# Interface variants of a minibinder against a putative Lactobacillaceae acetyltransferase

The target is a putative acetyltransferase from Lactobacillaceae.

Target sequence: MNKTDNKQTSHISIRNANIADLTAILNIEKLGFTAEEAGTKLQYIERLKKLKETFLVGVVNNQVVGFIVGPVVQEDRIADWMYEEIREQDIVGGNQMVLTIAVDPTFQGFHIGSQLLDAFYNKAKTQNSKTIALTCLEKNIAFYEKNGYKNMGQSLSNHAGEIWYDLIKKVR

Starting binder sequence: SEELIEYREKFLKEYDKGYDSGIKVLRDMAKRFGVTEEEFEELFEEYKDDINDLFLNIVAKIRQ

In silico complex, binder last:
Amino acid sequence: MNKTDNKQTSHISIRNANIADLTAILNIEKLGFTAEEAGTKLQYIERLKKLKETFLVGVVNNQVVGFIVGPVVQEDRIADWMYEEIREQDIVGGNQMVLTIAVDPTFQGFHIGSQLLDAFYNKAKTQNSKTIALTCLEKNIAFYEKNGYKNMGQSLSNHAGEIWYDLIKKVR
Amino acid sequence: SEELIEYREKFLKEYDKGYDSGIKVLRDMAKRFGVTEEEFEELFEEYKDDINDLFLNIVAKIRQ
């Protein structure tokens, strides 16, 4: 990739998601993930309703181009049940999970993913979470390490029948 | 669309050669997807100093 003149950060706005963003979110999800990895419409409706403070979208000229979402939990690592249901939502001082981060393929290559991670980190810090935790495929480990995440090794998760790695970043 | 992704890749590649090469790709993309010369010039005047933002806003215009 480029080393010098293309390091300029694109300027997007980041805000909490709302139900009006559903169609855009589902389109981005469909473009970025296999059918086995992708969340369903019903799951995203529930996430939009129950994870309001930790569901963020990135926007260019009123168009949603990416999003990041996950619950705050007491567990320290992603578990497969977290993709299927939302449990307790009033946890303070827990761990922030990233269930999904996705950027519209046309808008990739402009550091939007890193900006979404930064916004999520600031949200977790404001909510006094201890860590942010996620899983990723082997090919994406370098991206998260560049963003300050530590590779904790192969995850127990087998979501979508794939091999996942646990990545954790300290917040406090 | 896959065609827009191809233009994104071409833009990133041509911009490495120089600013004018990158702008040429953006103008071709705008024309290909129905952004008028007047609309392109408005976006250009607003974003010419941040060519990555120019790309993003052209794509957003196309997809509106």

All structures and outcomes here are computed predictions, and none rests on a measurement.

## The contact face of helix 4

The first variant changes Ala60 to Val in binder helix 4, where alanine only grazes target Val60, Asn61, Gln63 and Phe107. Predicted binding to the target improves after this edit. The valine settles against target Val60, Gln63 and Phe107, probably filling space that a methyl group leaves open. This variant becomes the baseline.

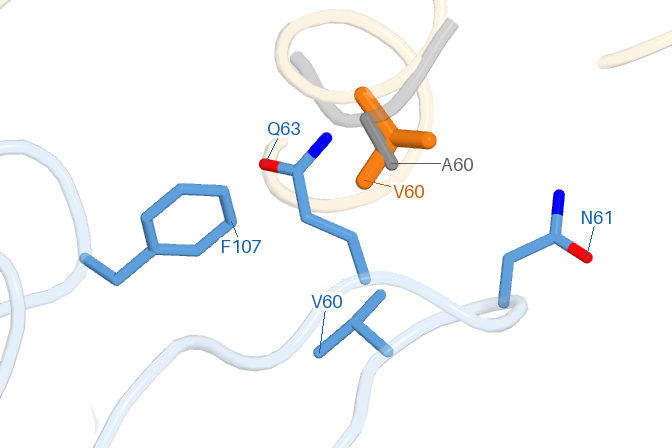
Ala60 to Val beside target Val60, Asn61, Gln63 and Phe107, with the old side chain in gray, the new one in orange and target residues in blue. These views use one predicted model apiece and draw its polar contacts as dashes; a bond that most other predictions lack is treated as absent in the text.

Asp53 to Met replaces a helix 4 residue that lies against target His11 and hydrogen-bonds to its backbone and side chain. Computed affinity is greatly improved, and the edit joins the baseline. The methionine rests on target Ser10, which also gains a hydrogen bond from binder Asp50. That new bond, along with the lower cost of stripping water from an uncharged side chain, may outweigh the lost His11 contacts.

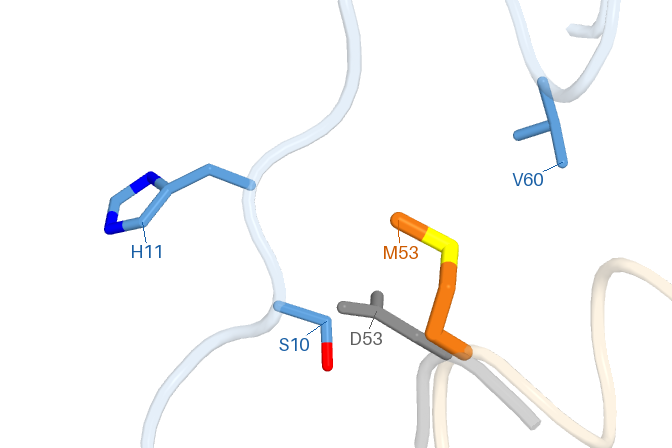
Asp53 to Met, with target Ser10, His11 and Val60.

Phe55 to Ser exchanges a helix 4 ring that touches target Phe110 for a small polar group. The edit sharply lowers predicted affinity and is not kept. The variant cannot be placed reliably on the target, so its contacts are unknown. The ring may be needed to cover Phe110, to support the binder's own fold, or both.

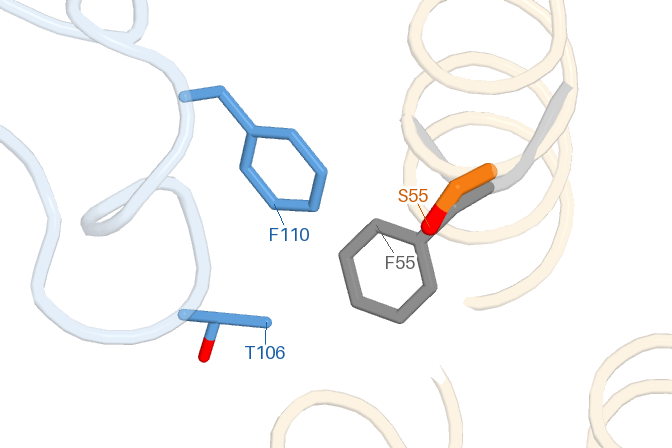
Phe55 to Ser, overlaid on the baseline pose, with target Thr106 and Phe110.

Arg63 to Thr alters the end of helix 4, where arginine forms a salt bridge with target Asp104 and a hydrogen bond with target Thr106. In silico, this looks like a large downgrade, and the baseline stands. Threonine hydrogen-bonds to target Gln63 instead, and is probably too short to reach the arginine's partners.

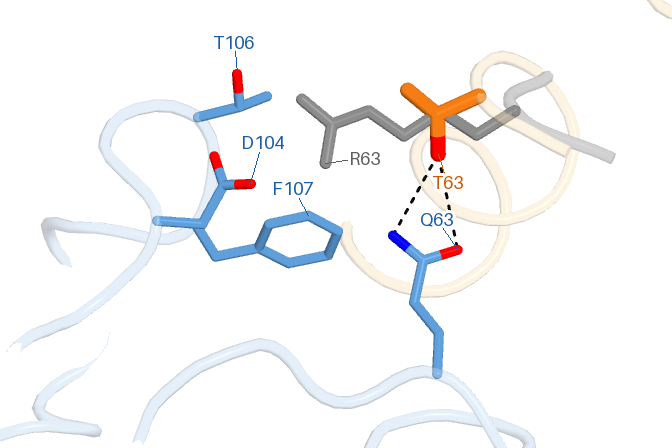
Arg63 to Thr, with target Gln63, Asp104, Thr106 and Phe107.

Leu56 to Gln puts an amide in the middle of helix 4, where leucine nestles among target Val60, Phe107 and Phe110. Modelled binding is much reduced, so the edit is dropped. No dependable bound arrangement emerges. A likely cause is that this nonpolar patch cannot replace the hydrogen bonds an amide gives up on leaving water.

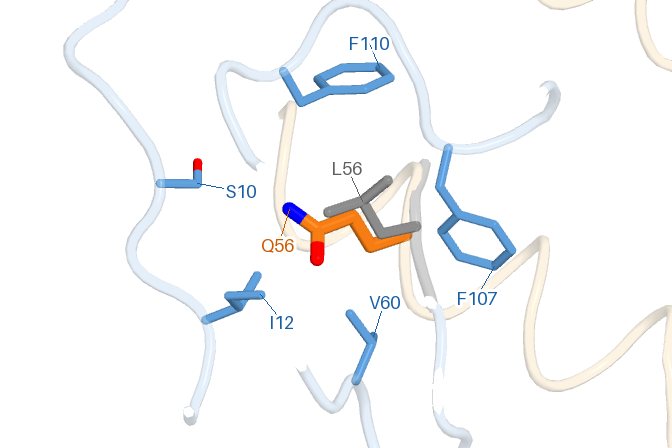
Leu56 to Gln, overlaid on the baseline pose, with target Ser10, Ile12, Val60, Phe107 and Phe110.

## Around target Phe107 and Phe110

Phe11 to Trp enlarges a ring in binder helix 1 that leans on target Phe110. Predicted affinity worsens greatly, and phenylalanine stays. Tryptophan still meets Phe110, and binder Arg8 gains a hydrogen bond to the backbone of target Thr106. However, Arg8 loses its packing against target Gln108, and binder Leu12 loses contact with Phe110. The bulkier ring appears to disturb its neighbours.

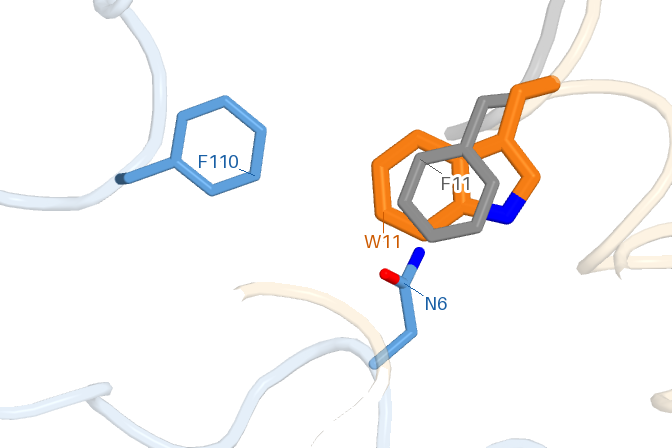
Phe11 to Trp, with target Asn6 and Phe110.

Val59 to Phe introduces a ring where the helix 4 valine sits against target Thr106 and Phe107. This edit lowers expected affinity by a wide margin and is set aside. The variant's position on the target is uncertain, so contacts cannot explain the loss. Plausibly, a space that suits valine is too tight for phenylalanine.

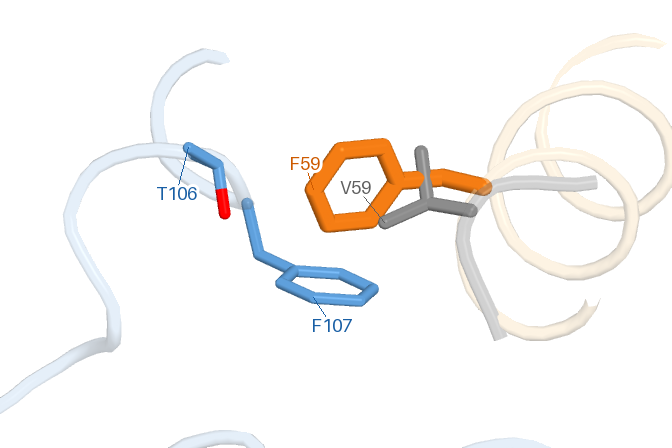
Val59 to Phe, with target Thr106 and Phe107.

## The polar rim of the interface

Arg63 to His places a shorter, mostly neutral side chain where the binder's arginine bonds to target Asp104 and Thr106. The computed result is a large downgrade, leaving the baseline as it is. Histidine hydrogen-bonds to target Gln63 and lies against that residue and Phe107. These contacts apparently do not make up for the ones lost.

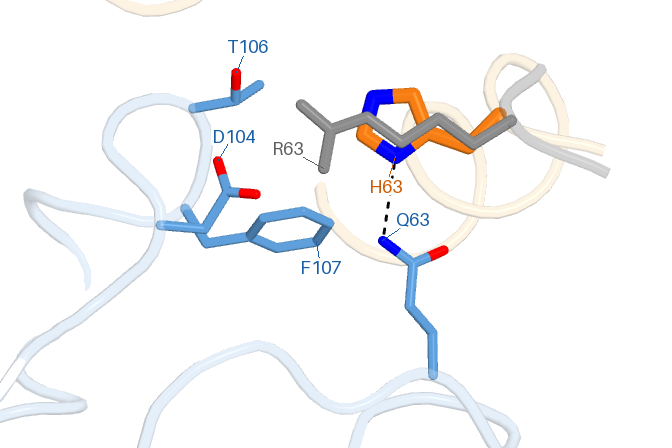
Arg63 to His, with target Gln63, Asp104, Thr106 and Phe107.

Arg63 to Gly removes the same side chain, with its links to target Asp104 and Thr106, altogether. Predicted binding is reduced, and the edit is not carried forward. Glycine makes no lasting contact with the target, so the missing bonds probably account for the decline. The contacts do not explain why it costs less than threonine or histidine.

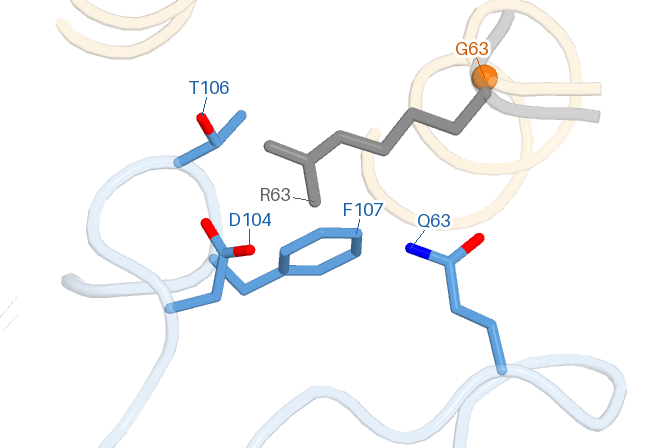
Arg63 to Gly, with target Gln63, Asp104, Thr106 and Phe107.

Arg63 to Met substitutes a long, uncharged chain for the binder's partner to target Asp104 and Thr106. Modelled affinity worsens, and arginine remains. Methionine touches target Phe107 but bonds to neither former partner, which suggests that length and nonpolar contact are not enough here.

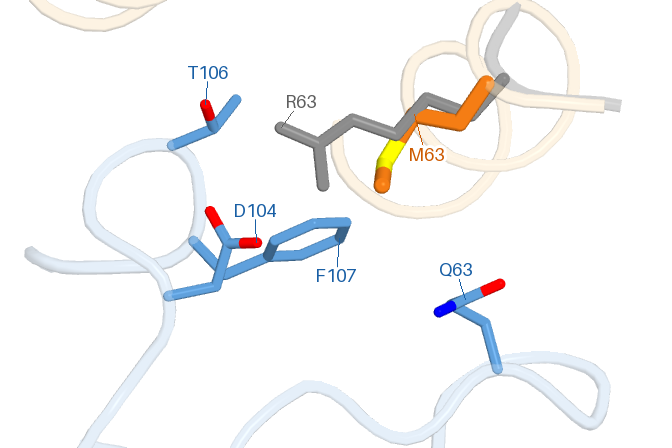
Arg63 to Met, with target Gln63, Asp104, Thr106 and Phe107.

Tyr15 to Ile changes a helix 1 residue that only brushes target Lys7. The edit leaves predicted affinity about the same, and the baseline keeps tyrosine. A backbone hydrogen bond now links the isoleucine to target Asn6. One light contact seems to be traded for another, with little depending on the ring.

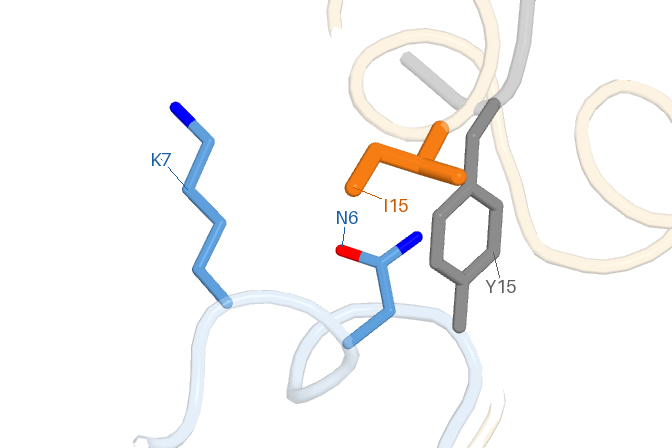
Tyr15 to Ile, with target Asn6 and Lys7.

Arg63 to Lys presents a different positive group where the binder engages target Asp104 and Thr106. Checked computationally, it looks like a downgrade and is not adopted. Lysine keeps the Asp104 salt bridge and rests against target Thr106 and Phe107, while binder Asn57 gains a hydrogen bond to target Asn61. The hydrogen bond to Thr106 is gone, so arginine's broad guanidinium group probably contributes more than charge alone.

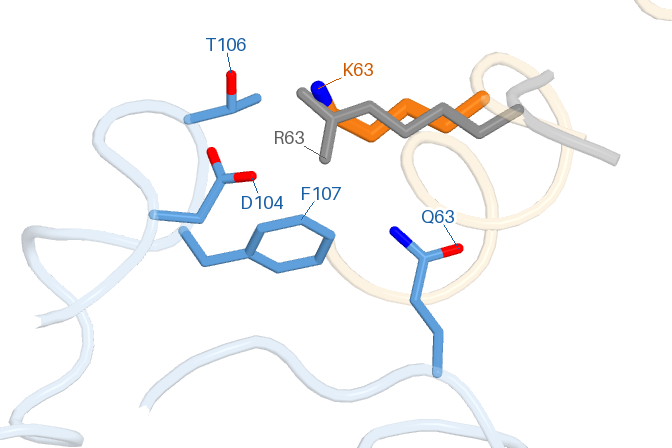
Arg63 to Lys, with target Gln63, Asp104, Thr106 and Phe107.

## The nonpolar centre and its borders

Leu56 to Met unbranches the helix 4 side chain that contacts target Val60, Phe107 and Phe110. Binding is predicted to improve, and this variant becomes the baseline. Methionine touches the same residues, so the gain may come from a flexible chain fitting them more closely. Unlike the similarly sized glutamine, it also keeps the patch nonpolar.

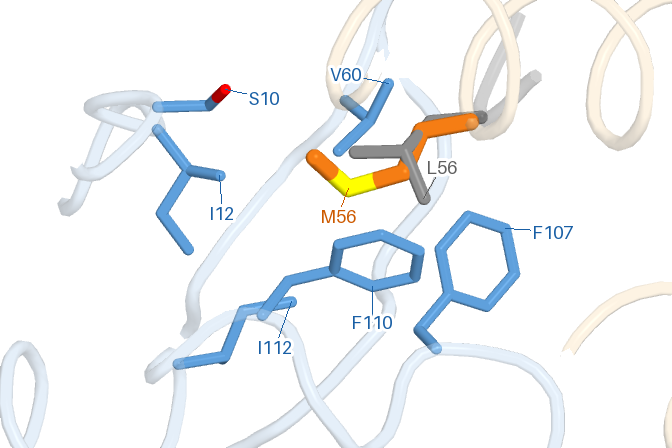
Leu56 to Met, with target Ser10, Ile12, Val60, Phe107, Phe110 and Ile112.

Arg63 to Tyr is made on this new baseline, where arginine pairs with target Asp104 and hydrogen-bonds to target Gln63 and Thr106. Computed affinity is roughly maintained, and arginine is retained. Tyrosine hydrogen-bonds to Asp104 and lays its ring against target Gln63 and Phe107, while binder Arg8 gains contact with Thr106. Reaching Asp104 while adding aromatic packing may compensate for the missing charge.

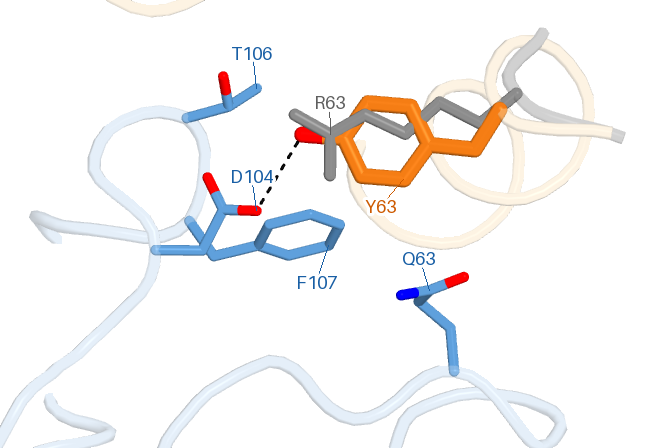
Arg63 to Tyr, with target Gln63, Asp104, Thr106 and Phe107.

Leu12 to Ile moves the branch point of a helix 1 side chain that rests on target Phe110. This keeps expected affinity essentially unchanged, and leucine stays in the baseline. The isoleucine makes only glancing contact with target Lys7 and Gly109. The leucine's contact with Phe110 seems dispensable, perhaps because other binder residues also cover that ring.

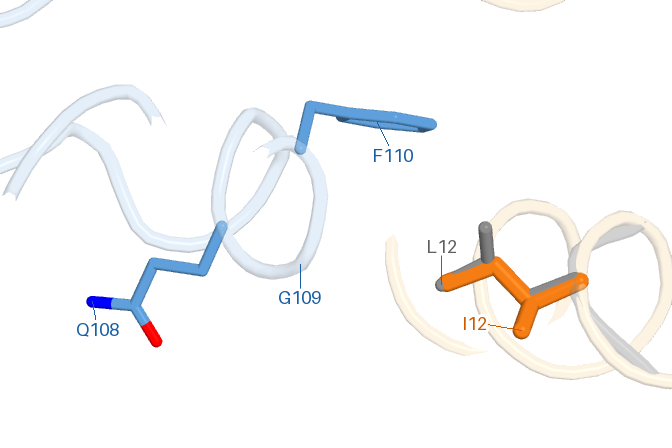
Leu12 to Ile, with target Gln108, Gly109 and Phe110.

## The target's N-terminal segment

Asp50 to Ala shortens a binder loop residue that hydrogen-bonds to target Ser10. In the prediction this is a large downgrade, so aspartate is kept. Alanine has no persistent target contact. New packing appears elsewhere, with binder Arg8 on target Thr106, binder Leu12 on target Gly109 and binder Val60 on target Asn61, but it does not offset the loss. The Ser10 bond is probably important, although aspartate may also steady the binder's loop.

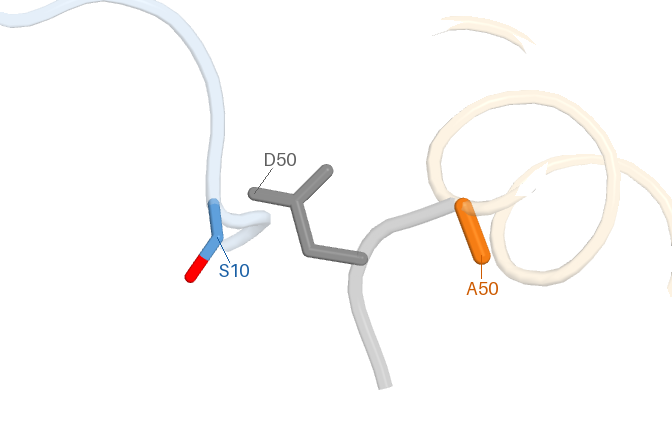
Asp50 to Ala, with target Ser10.

Tyr15 to Glu adds a negative charge to helix 1, where tyrosine now lies against target Lys7 and shares a backbone hydrogen bond with it. Predicted binding is about unchanged, and the baseline holds. Glutamate forms a salt bridge with Lys7, while binder Arg8 gains contact with target Thr106 and loses its hydrogen bond to the backbone of target Gln108. The gains and losses appear to cancel.

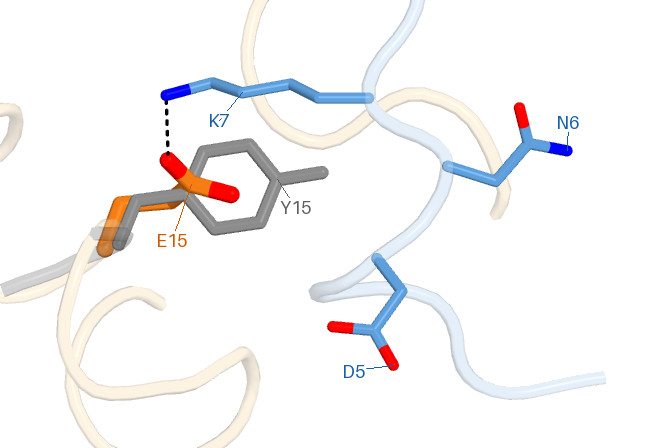
Tyr15 to Glu, with target Asp5, Asn6 and Lys7.

Tyr15 to Asp puts a shorter acid in place of the same tyrosine beside target Lys7. Modelled affinity worsens, and the edit is left out. Aspartate also forms a salt bridge with Lys7, and binder Arg8 again picks up target Thr106, so the contacts do not explain the drop. One possibility is that aspartate suits a helix less well than glutamate, isoleucine or tyrosine.

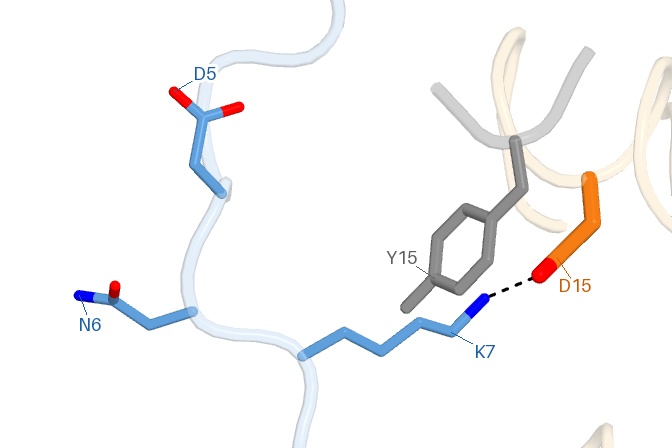
Tyr15 to Asp, with target Asp5, Asn6 and Lys7.

## The whole interface

The best design overall combines Ala60 to Val, Asp53 to Met and Leu56 to Met, and is predicted to bind far better than the starting design. Its interface is modelled with confidence.

Final binder sequence: SEELIEYREKFLKEYDKGYDSGIKVLRDMAKRFGVTEEEFEELFEEYKDDINMLFMNIVVKIRQ

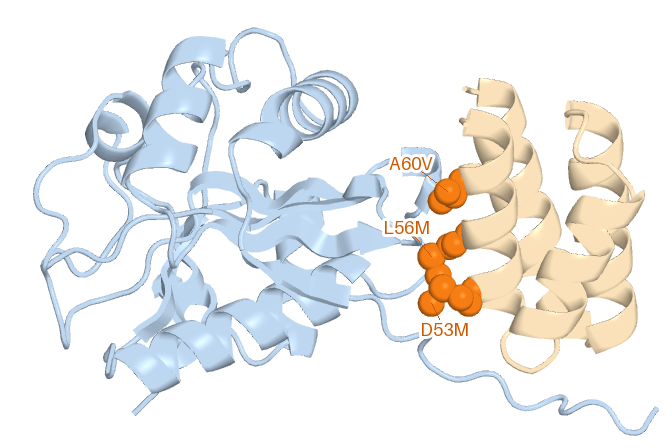
The final complex, with the target in pale blue, the binder in pale orange and the side chains that differ from the start as orange spheres.

The predictions favor a binder that covers target Val60, Phe107 and Phe110 with nonpolar side chains of well-matched size. Helix 4 supplies most of these, with phenylalanine at binder position 55, methionine ahead of leucine at 56, and valine at 59 and 60. Helix 1 adds Phe11 against target Phe110, and binder Arg8, which no variant changes, hydrogen-bonds to the backbone of target Pro105 and Gln108.

Around this centre, the predictions favor specific polar contacts. Binder Asp50 hydrogen-bonds to target Ser10, with methionine preferred over aspartate nearby at position 53. Binder position 63 does best with a side chain that reaches target Asp104 and also engages its surroundings, through further hydrogen bonds with arginine or ring packing with tyrosine. Binder positions 12 and 15 are more tolerant, both accepting isoleucine and the latter also glutamate.

The edits to avoid, by the same predictions, are polar replacements at binder positions 55 and 56, bulkier side chains at 11 and 59, removal of the acid at 50, and aspartate at 15. At position 63, short or purely nonpolar residues are disfavored, and even lysine, with the salt bridge intact, falls short of arginine.